Tuning a minibinder against a heptose bisphosphate phosphatase

The target is D,D-heptose 1,7-bisphosphate phosphatase from Bacteroidota, or possibly one domain of it: MKVVFLDRDGVINIERGEYTFRVEDFKIVDGLFDALQHLQEKGFRFIVITNQGGISKQIYNHSDVISVHSYMYEQFKAAGIDLLDVYYCPHHAFREKCICRKPDSLMLEKAIAKYDVDQSRSYFVGDSRRDVLAAEKAGVKGVKVTANDSLMNYLQQII

The starting design is a 65-residue minibinder: AGIEVPEEVLDKAIRYARERFPDRQAIELFKRLLEVFNETPEFAQPPLTREKIEAILRRVEERLP

Predicted starting complex, target first:
């Protein structure tokens, strides 16, 4: 199967300059679901890959992330978008040997193995250089977007 | 649908597999691990003991070309 991997903050929900760990702060980026509907019609499936280092900093916990991600699943379902899975890394880069935090590609590689993803036909959409680096290491194409931009503006890069 | 593998079990297993098979790509090792867990679901149950890890890695090795 071919997949569009999605960063969360700045791609799915508005990047606020603050940690987003409450449902009321999780605002969907304009045009996201319109773009995902076009991509789904082209045969793409969707998997979210996100760093959630606020857990390691004790700003929020796994339960907060699970609640926000449950809300995200409901929003995708309401828009007619099939979200296959969500991977998040709770670690912060400066505290330990983390093997999953982007720009490490391990979360992508795990998803590729689980879903038998066709890497050559798949993309990772993110707003950070870390996302592009993780994509390159996993053998998928990186699409770097400006945080909070409509994904509709980037559909020409996802063929 | 295969067996649901707890995230902590898979993360621990891949760490040992990468150490034991450093010349193999992580995607290949994940695929072999998931096959082993699907074949023997007991290995996916915490705790992932040293003995379980060694048994898992032996089965992964048998599946590597």
């Amino acid at each position: 199967m071919k997949v569009v991997f999605l960063d969360r903050d700045g791609v799915i929900n508005i990047e606020r300059g603050e940690y987003t760990f409450r449902v009321e702060d999780f605002k969907i980026v304009d045009g996201l679901f319109d773009a995902l509907q076009h991509l789904q019609e082209k045969g793409f499936r969707f998997i979210v890959i996100t760093n959630q280092g606020g857990i390691s900093k004790q700003i929020y916990n796994h339960s907060d992330v699970i609640s926000v991600h449950s809300y995200m699943y409901e929003q995708f379902k309401a828009a007619g978008i099939d979200l296959l899975d969500v991977y998040y890394c709770p670690h912060h880069a400066f505290r330990e040997k983390c093997i999953c935090r982007k720009p490490d590609s391990l979360m992508l590689e795990k998803a590729i193995a689980k879903y038998d993803v066709d890497q050559s036909r798949s993309y990772f959409v993110g707003d950070s250089r870390r996302d592009v680096l993780a994509a390159e290491k996993a053998g998928v194409k990186g699409v770097k977007v400006t945080a909070n931009d409509s994904l509709m503006n980037y559909l020409q890069q996802i063929i | 649908a295969g067996i649901e593998v707890p995230e902590e079990v898979l993360d621990k297993a891949i760490r040992y597999a990468r150490e034991r098979f450093p010349d193999r790509q992580a995607i290949e090792l994940f695929k072999r691990l998931l096959e082993v867990f699907n074949e023997t679901p007991e290995f996916a149950q915490p705790p992932l003991t040293r003995e379980k890890i060694e048994a898992i890695l032996r089965r992964v090795e048998e599946r590597l070309p």

The site on the target is mostly helical, taking in Leu106, Glu109, Lys110, Ile112, Ala113 and Lys114, with loop residues Ile99 and Asp116 alongside. The binder meets it with helices 1 and 2. Every structure and binding outcome here is computed, and nothing has been measured. Each step mutates the best design so far, called the template, and is compared with it.

1. Do Ile14→Val and Phe30→Tyr favor or disfavor binding? Prediction: they strongly disfavor it. In the template, Ile14 on helix 1 grazes target Ile99, while Phe30 on helix 2 lies against target Leu106, Glu109, Lys110 and Ala113. The variant has no reliable placement. Tyrosine's hydroxyl may be hard to accommodate there, though either mutation could be responsible.

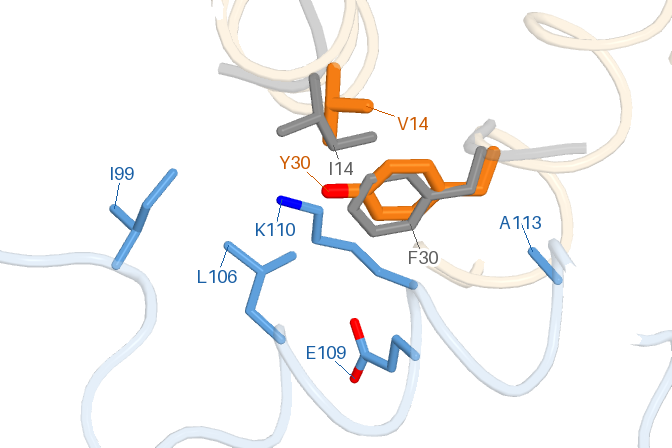
Phe30→Tyr and Ile14→Val, with old side chains gray, new ones orange, and target Ile99, Leu106, Glu109, Lys110 and Ala113 blue. Dashes in these pictures mark polar contacts in a single prediction; the text follows the consensus of the predictions, so the two can differ.

2. Imagine the template with Ile14→Met and Ala26→Pro: how would its affinity compare? Prediction: much lower. Ala26 on helix 2 rests against target Glu109, and the variant settles into no convincing pose. Proline lacks a backbone amide hydrogen and could distort the helix, while methionine adds length and flexibility near target Ile99.

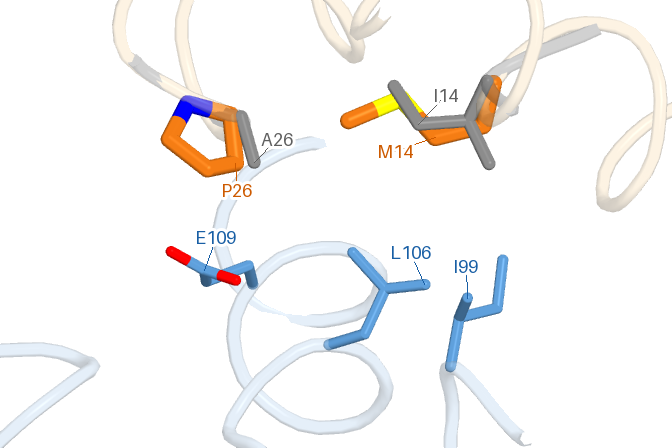
Ala26→Pro and Ile14→Met laid onto the earlier pose, beside target Ile99, Leu106 and Glu109.

3. Are Glu7→Asp and Lys12→Glu a gain-of-affinity pair? Prediction: yes, affinity improves. The contacts don't explain why. Glu7 on helix 1 forms a salt bridge with target Lys110, which the shorter aspartate only brushes, and position 12 has no lasting contact either way. Both mutations enter the template.

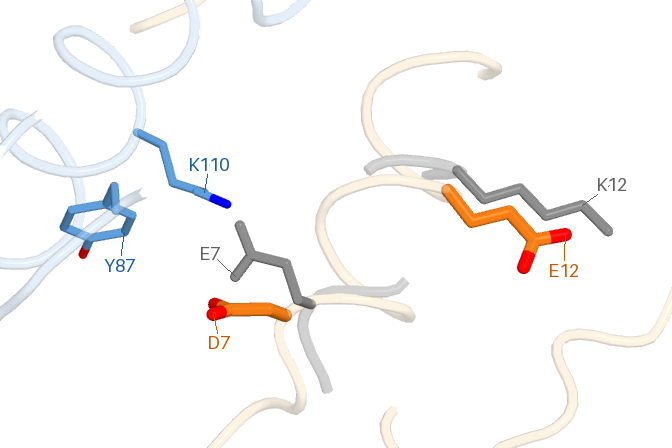
Glu7→Asp and Lys12→Glu, with target Tyr87 and Lys110.

4. Does the variant with Ala26→Glu and Lys31→Leu bind more tightly? Prediction: no, binding is far weaker. Lys31 on helix 2 leans on target Ala113 and pairs with target Asp116, a salt bridge leucine cannot make. Glu26 would also put a negative charge beside target Glu109. Either could explain why no dependable complex emerges.

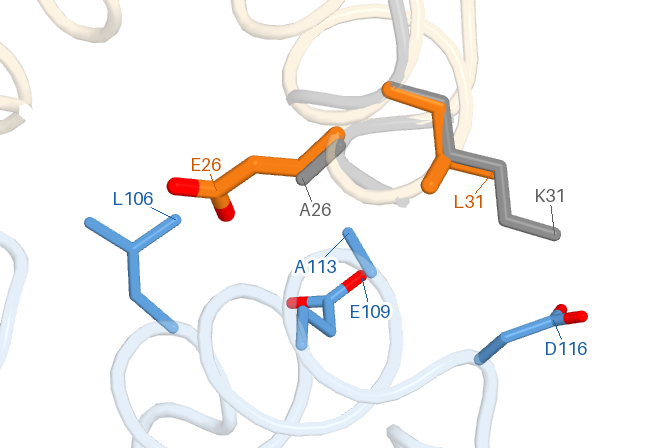
Ala26→Glu and Lys31→Leu laid onto the earlier pose, with target Leu106, Glu109, Ala113 and Asp116.

5. Would Leu10→Val with Asp11→Ile bind less well? Prediction: yes, less well. Both helix 1 residues engage target Lys110, Leu10 by packing and Asp11 through a salt bridge. The variant's position is uncertain, but valine has less reach, isoleucine has no charge, and both are beta-branched residues that suit helices less well than leucine.

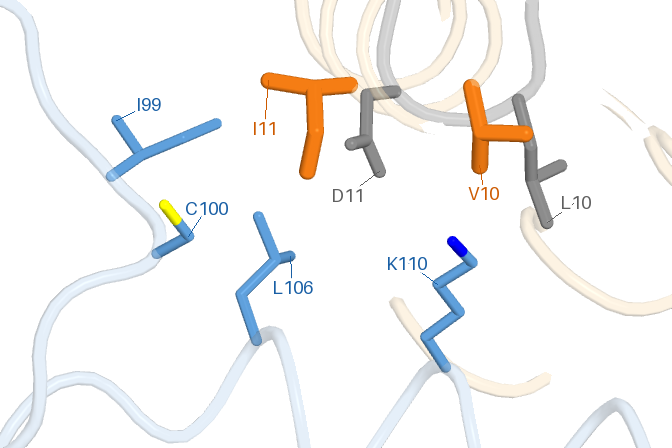
Asp11→Ile and Leu10→Val, with target Ile99, Cys100, Leu106 and Lys110.

6. Do Asp7→Arg and Leu34→Ile cost us anything? Prediction: yes, some binding is lost. Arg7 trades a faint contact with target Lys110 for packing against target Tyr88 and a hydrogen bond to its backbone. On helix 2, Ile34 keeps target Lys114 but loses Ala113, which binder Ile27 picks up. The new contacts apparently fail to offset poorer packing or a positive charge near Lys110.

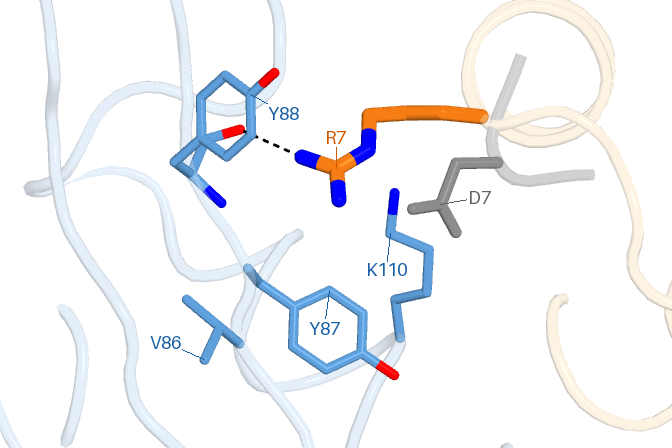
Asp7→Arg, with target Val86, Tyr87, Tyr88 and Lys110.

7. Do Arg18→Gln and Lys31→His help or hinder binding? Prediction: they hinder it severely. Arg18 on helix 1 lies against target Leu106, and Lys31 bridges to target Asp116. Both replacements are shorter and largely uncharged, so they may be unable to keep these contacts. The variant cannot be placed with confidence.

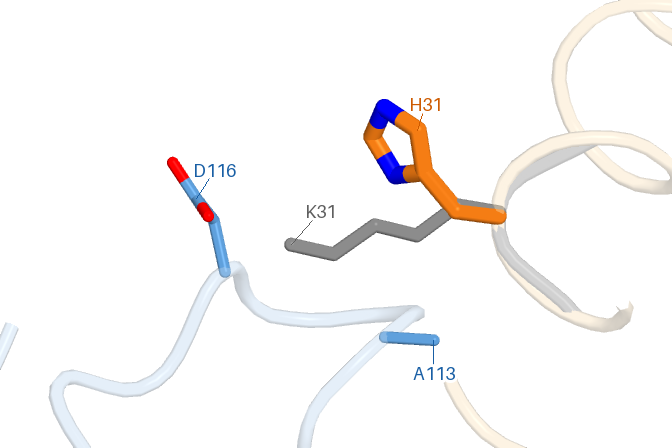
Lys31→His laid onto the earlier pose, with target Ala113 and Asp116.

8. Suppose only Asp11→Ser and Ala26→Leu are changed: what happens to affinity? Prediction: it falls sharply. Serine removes the charge that pairs with target Lys110, and leucine adds bulk where alanine meets target Glu109. Without a trustworthy pose, their contributions remain unclear.

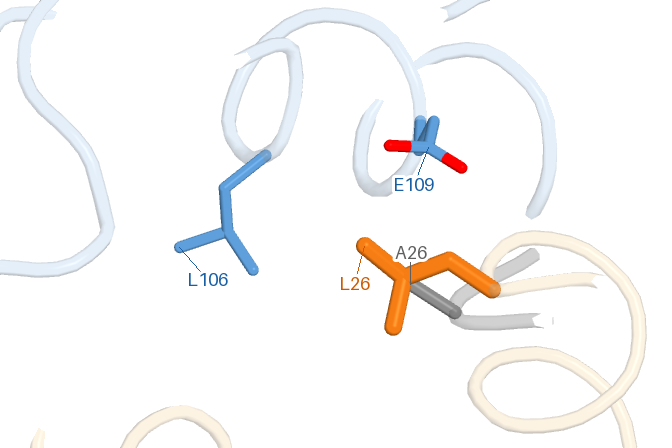
Ala26→Leu, with target Leu106 and Glu109.

9. Do Ala1→Lys and Asp11→Arg raise affinity? Prediction: no, they reduce it greatly. Ala1, in the binder's terminal loop, just reaches target Lys114, and Asp11 pairs with target Lys110. Each mutation brings a positive charge toward a lysine, so repulsion is a plausible reason that no clear binding mode appears.

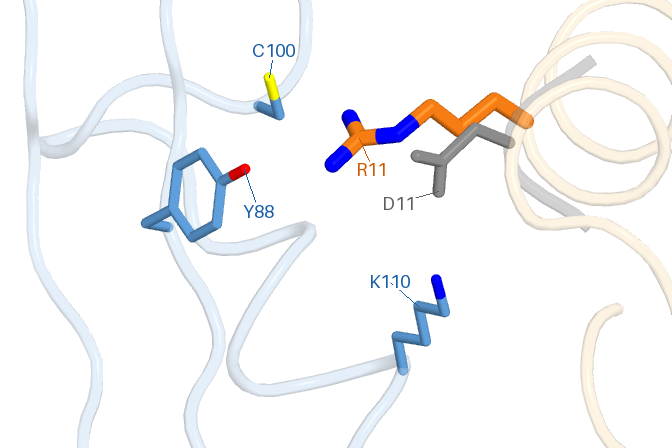
Asp11→Arg, with target Tyr88, Cys100 and Lys110.

10. Does the variant with Ala26→Asn and Phe30→Ile hold the target more tightly? Prediction: yes, far more tightly. Asn26 keeps alanine's contact with target Glu109 and adds a hydrogen bond to it. Ile30 retains target Glu109, Lys110 and Ala113 but releases Leu106, as does binder Arg18. Elsewhere, binder Glu4 forms a salt bridge with target Lys114, Ile14 reaches target Lys110, and Ile27 reaches target Ala113. A smaller residue at 30 may let the helices seat better, though the credit belongs to the pair. Both are carried forward.

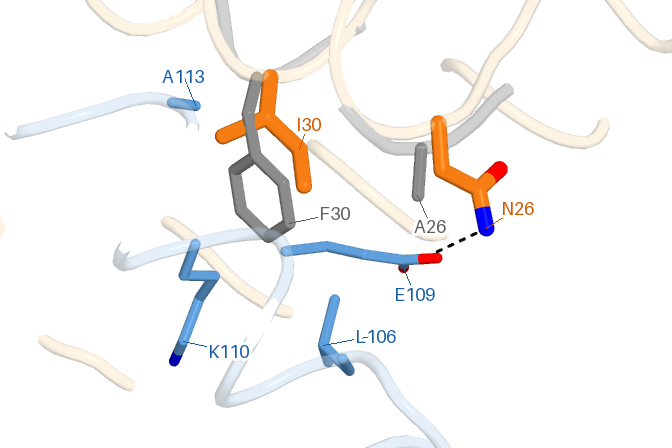
Phe30→Ile and Ala26→Asn, with target Leu106, Glu109, Lys110 and Ala113.

11. Would Asn26→Arg with Ile30→Asp weaken binding? Prediction: yes, drastically. Arginine could in principle replace the hydrogen bond to target Glu109 with a salt bridge. Aspartate, however, puts a charge where isoleucine covers target Ala113, and right beside Glu109. That may be why the variant finds no credible pose.

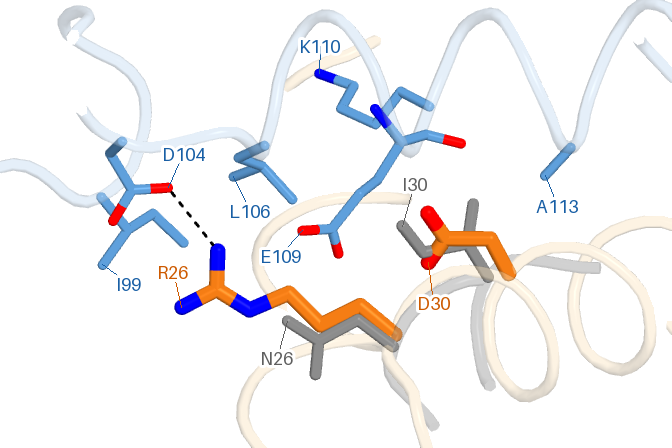
Ile30→Asp and Asn26→Arg, with target Leu106, Glu109, Lys110 and Ala113 among the residues drawn.

12. Is there a price for Leu10→Asn and Arg18→Leu? Prediction: yes, binding drops. In the current template, Arg18 makes a salt bridge with target Glu109, whereas Leu18 makes no persistent contact. Asn10 only skims target Lys110, where leucine packs. Helix 1 thus appears to lose both a charge pair and nonpolar contact.

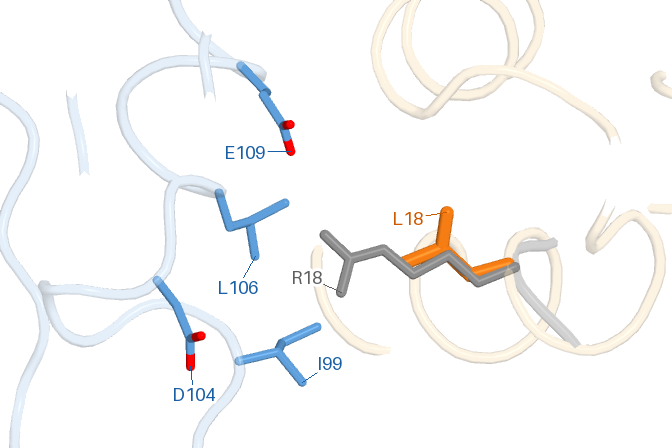
Arg18→Leu, with target Ile99, Asp104, Leu106 and Glu109.

13. Are Asp11→Ala and Ile27→Tyr favorable or unfavorable for binding? Prediction: very unfavorable. Ile27 on helix 2 nestles against target Glu109, Ile112 and Ala113, where an aromatic ring may not fit. Alanine also gives up the salt bridge to target Lys110. The modelled arrangement is too uncertain to say more.

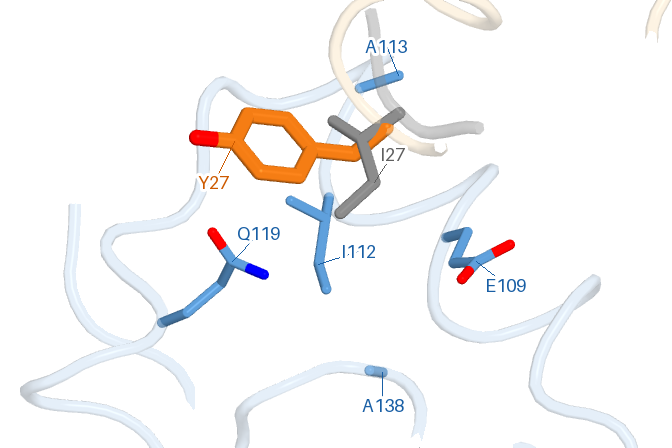
Ile27→Tyr, with target Glu109, Ile112, Ala113, Gln119 and Ala138.

14. Picture the template with Asp7→Asn and Asn26→Ile: how does its affinity compare? Prediction: roughly unchanged. Asp7, which in this template bridges to target Lys110, gives way to an asparagine that hardly meets it. Ile26 still touches target Glu109 but cannot hydrogen-bond to it. Neither polar interaction seems essential, unless other effects compensate. The template stays as it is.

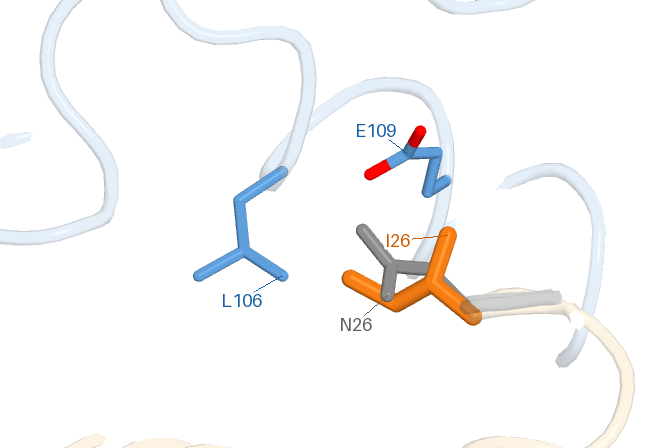
Asn26→Ile, with target Leu106 and Glu109.

15. Do Ile30→Val and Leu34→Tyr bring a gain in affinity? Prediction: no, a large loss. Val30 keeps target Ala113 but loses Glu109 and Lys110, while Tyr34 keeps target Lys114 but loses Ala113. The salt bridge from binder Asp7 to target Lys110 also disappears. Valine may be too short and tyrosine too bulky for helix 2 to lie snugly.

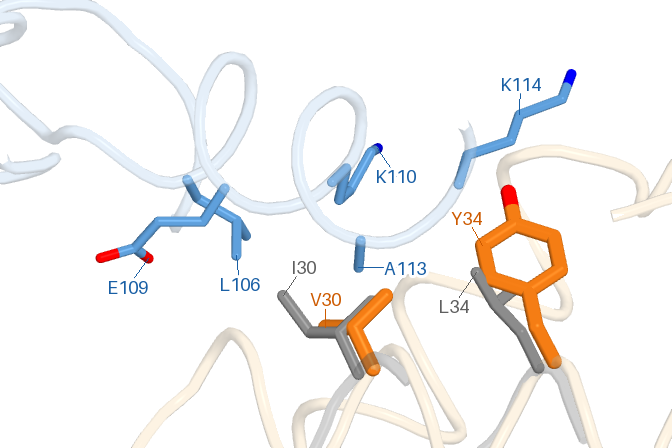
Ile30→Val and Leu34→Tyr, with target Leu106, Glu109, Lys110, Ala113 and Lys114.

16. Is binding tighter with Asp11→Thr and Ile27→Asn? Prediction: no, it is much weaker. Threonine cannot supply a countercharge for target Lys110, and asparagine offers a polar amide to the nonpolar side chains of target Ile112 and Ala113. Both are plausible liabilities, and no well-defined complex results.

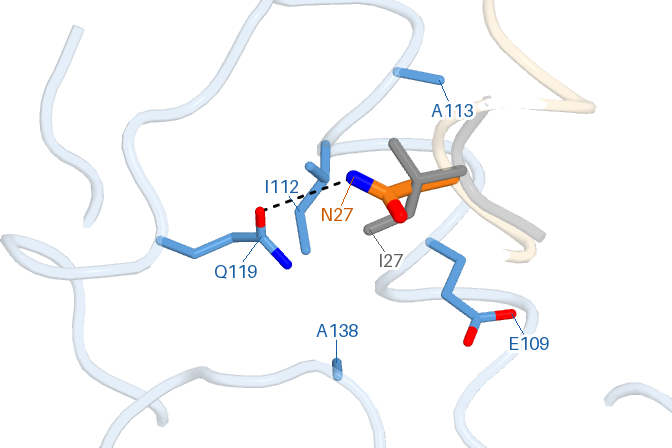
Ile27→Asn, with target Glu109, Ile112, Ala113, Gln119 and Ala138.

17. Would Asp11→Ala with Ile27→Trp bind less well? Prediction: yes, far less well, and its placement is unresolved. Tryptophan is hydrophobic but may be too large for the spot beside target Ile112 and Ala113. As in step 13, the missing salt bridge to target Lys110 could also account for the loss.

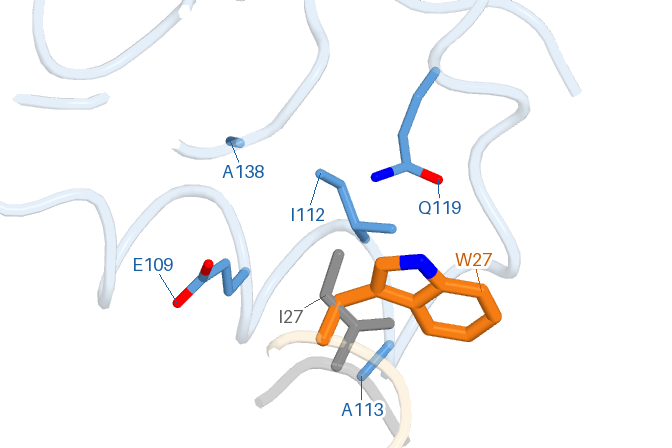
Ile27→Trp, with target Glu109, Ile112, Ala113, Gln119 and Ala138.

18. Do Asp11→Ser and Arg18→Val cost any binding? Prediction: yes, binding declines. Ser11 reaches target Lys110 with a hydrogen bond in place of the salt bridge, and Val18 loses hold of target Glu109. Binder Arg15 gains contact with target Ile99, but that seems too little to replace the charge pairing.

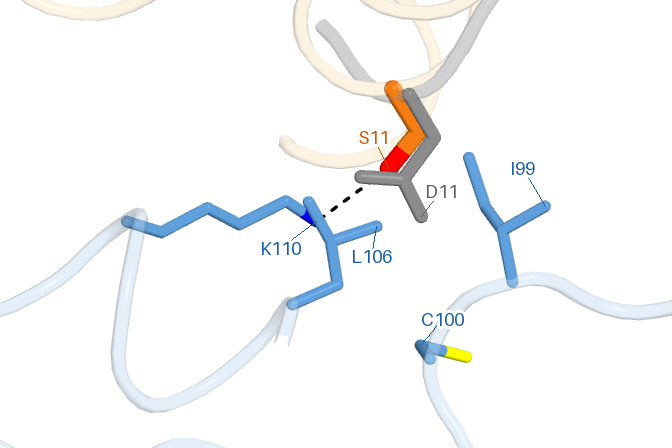
Asp11→Ser, with target Ile99, Cys100, Leu106 and Lys110.

19. Do Ile14→Val and Asn26→His favor or disfavor binding? Prediction: they favor it. Val14 keeps target Leu106 and exchanges Lys110 for Ile99, while binder Asp11 gains target Leu106 and Arg15 gains target Ile99. His26 loses the hydrogen bond to target Glu109 and scarcely contacts it, so the benefit may come from helix 1 settling closer. Val14 also appears in step 1, which suggests that Tyr30 or the earlier template is the problem there. Both mutations are kept.

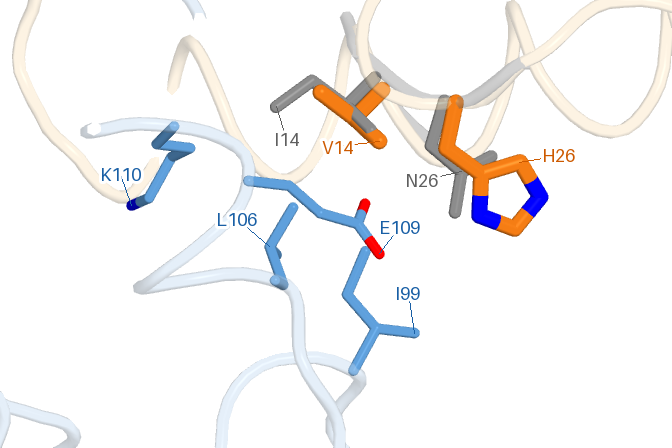
Ile14→Val and Asn26→His, with target Ile99, Leu106, Glu109 and Lys110.

The best design comes from step 19 and differs from the start by Glu7→Asp, Lys12→Glu, Ile14→Val, Ala26→His and Phe30→Ile. It has a confidently modelled interface and is predicted to bind far better than the starting design.

Its sequence is: AGIEVPDEVLDEAVRYARERFPDRQHIELIKRLLEVFNETPEFAQPPLTREKIEAILRRVEERLP

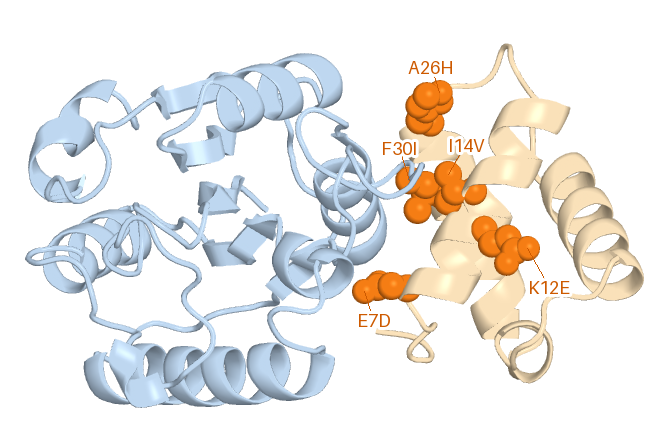
The whole final complex, with the target pale blue, the binder pale orange and side chains that differ from the start as orange spheres.

So what does this target want? Mutations always come in pairs here, so the case for any single position is an inference. The predictions favor a core of medium-sized aliphatic side chains. On binder helix 2, Ile27, Ile30 and Leu34 cover the target surface from Glu109 through Ala113 to Lys114. On helix 1, Leu10 lies against target Lys110, while Val14 and Arg15 meet target Ile99, with Val14 also reaching Leu106.

Around that core, the predictions favor complementary charges: binder Asp11 for target Lys110, Arg18 for target Glu109, and Lys31 for target Asp116. Every variant that replaces one of these does worse. Binder Asp7 also pairs with Lys110 but looks more dispensable. Position 26 accepts asparagine, isoleucine or histidine alongside Ile30, so a hydrogen bond there appears optional.

The predictions argue against positive charge facing target Lys110, aromatic or polar replacements at binder positions 27, 30 and 34, shortening Leu10 or Ile30, and proline or charged residues at position 26.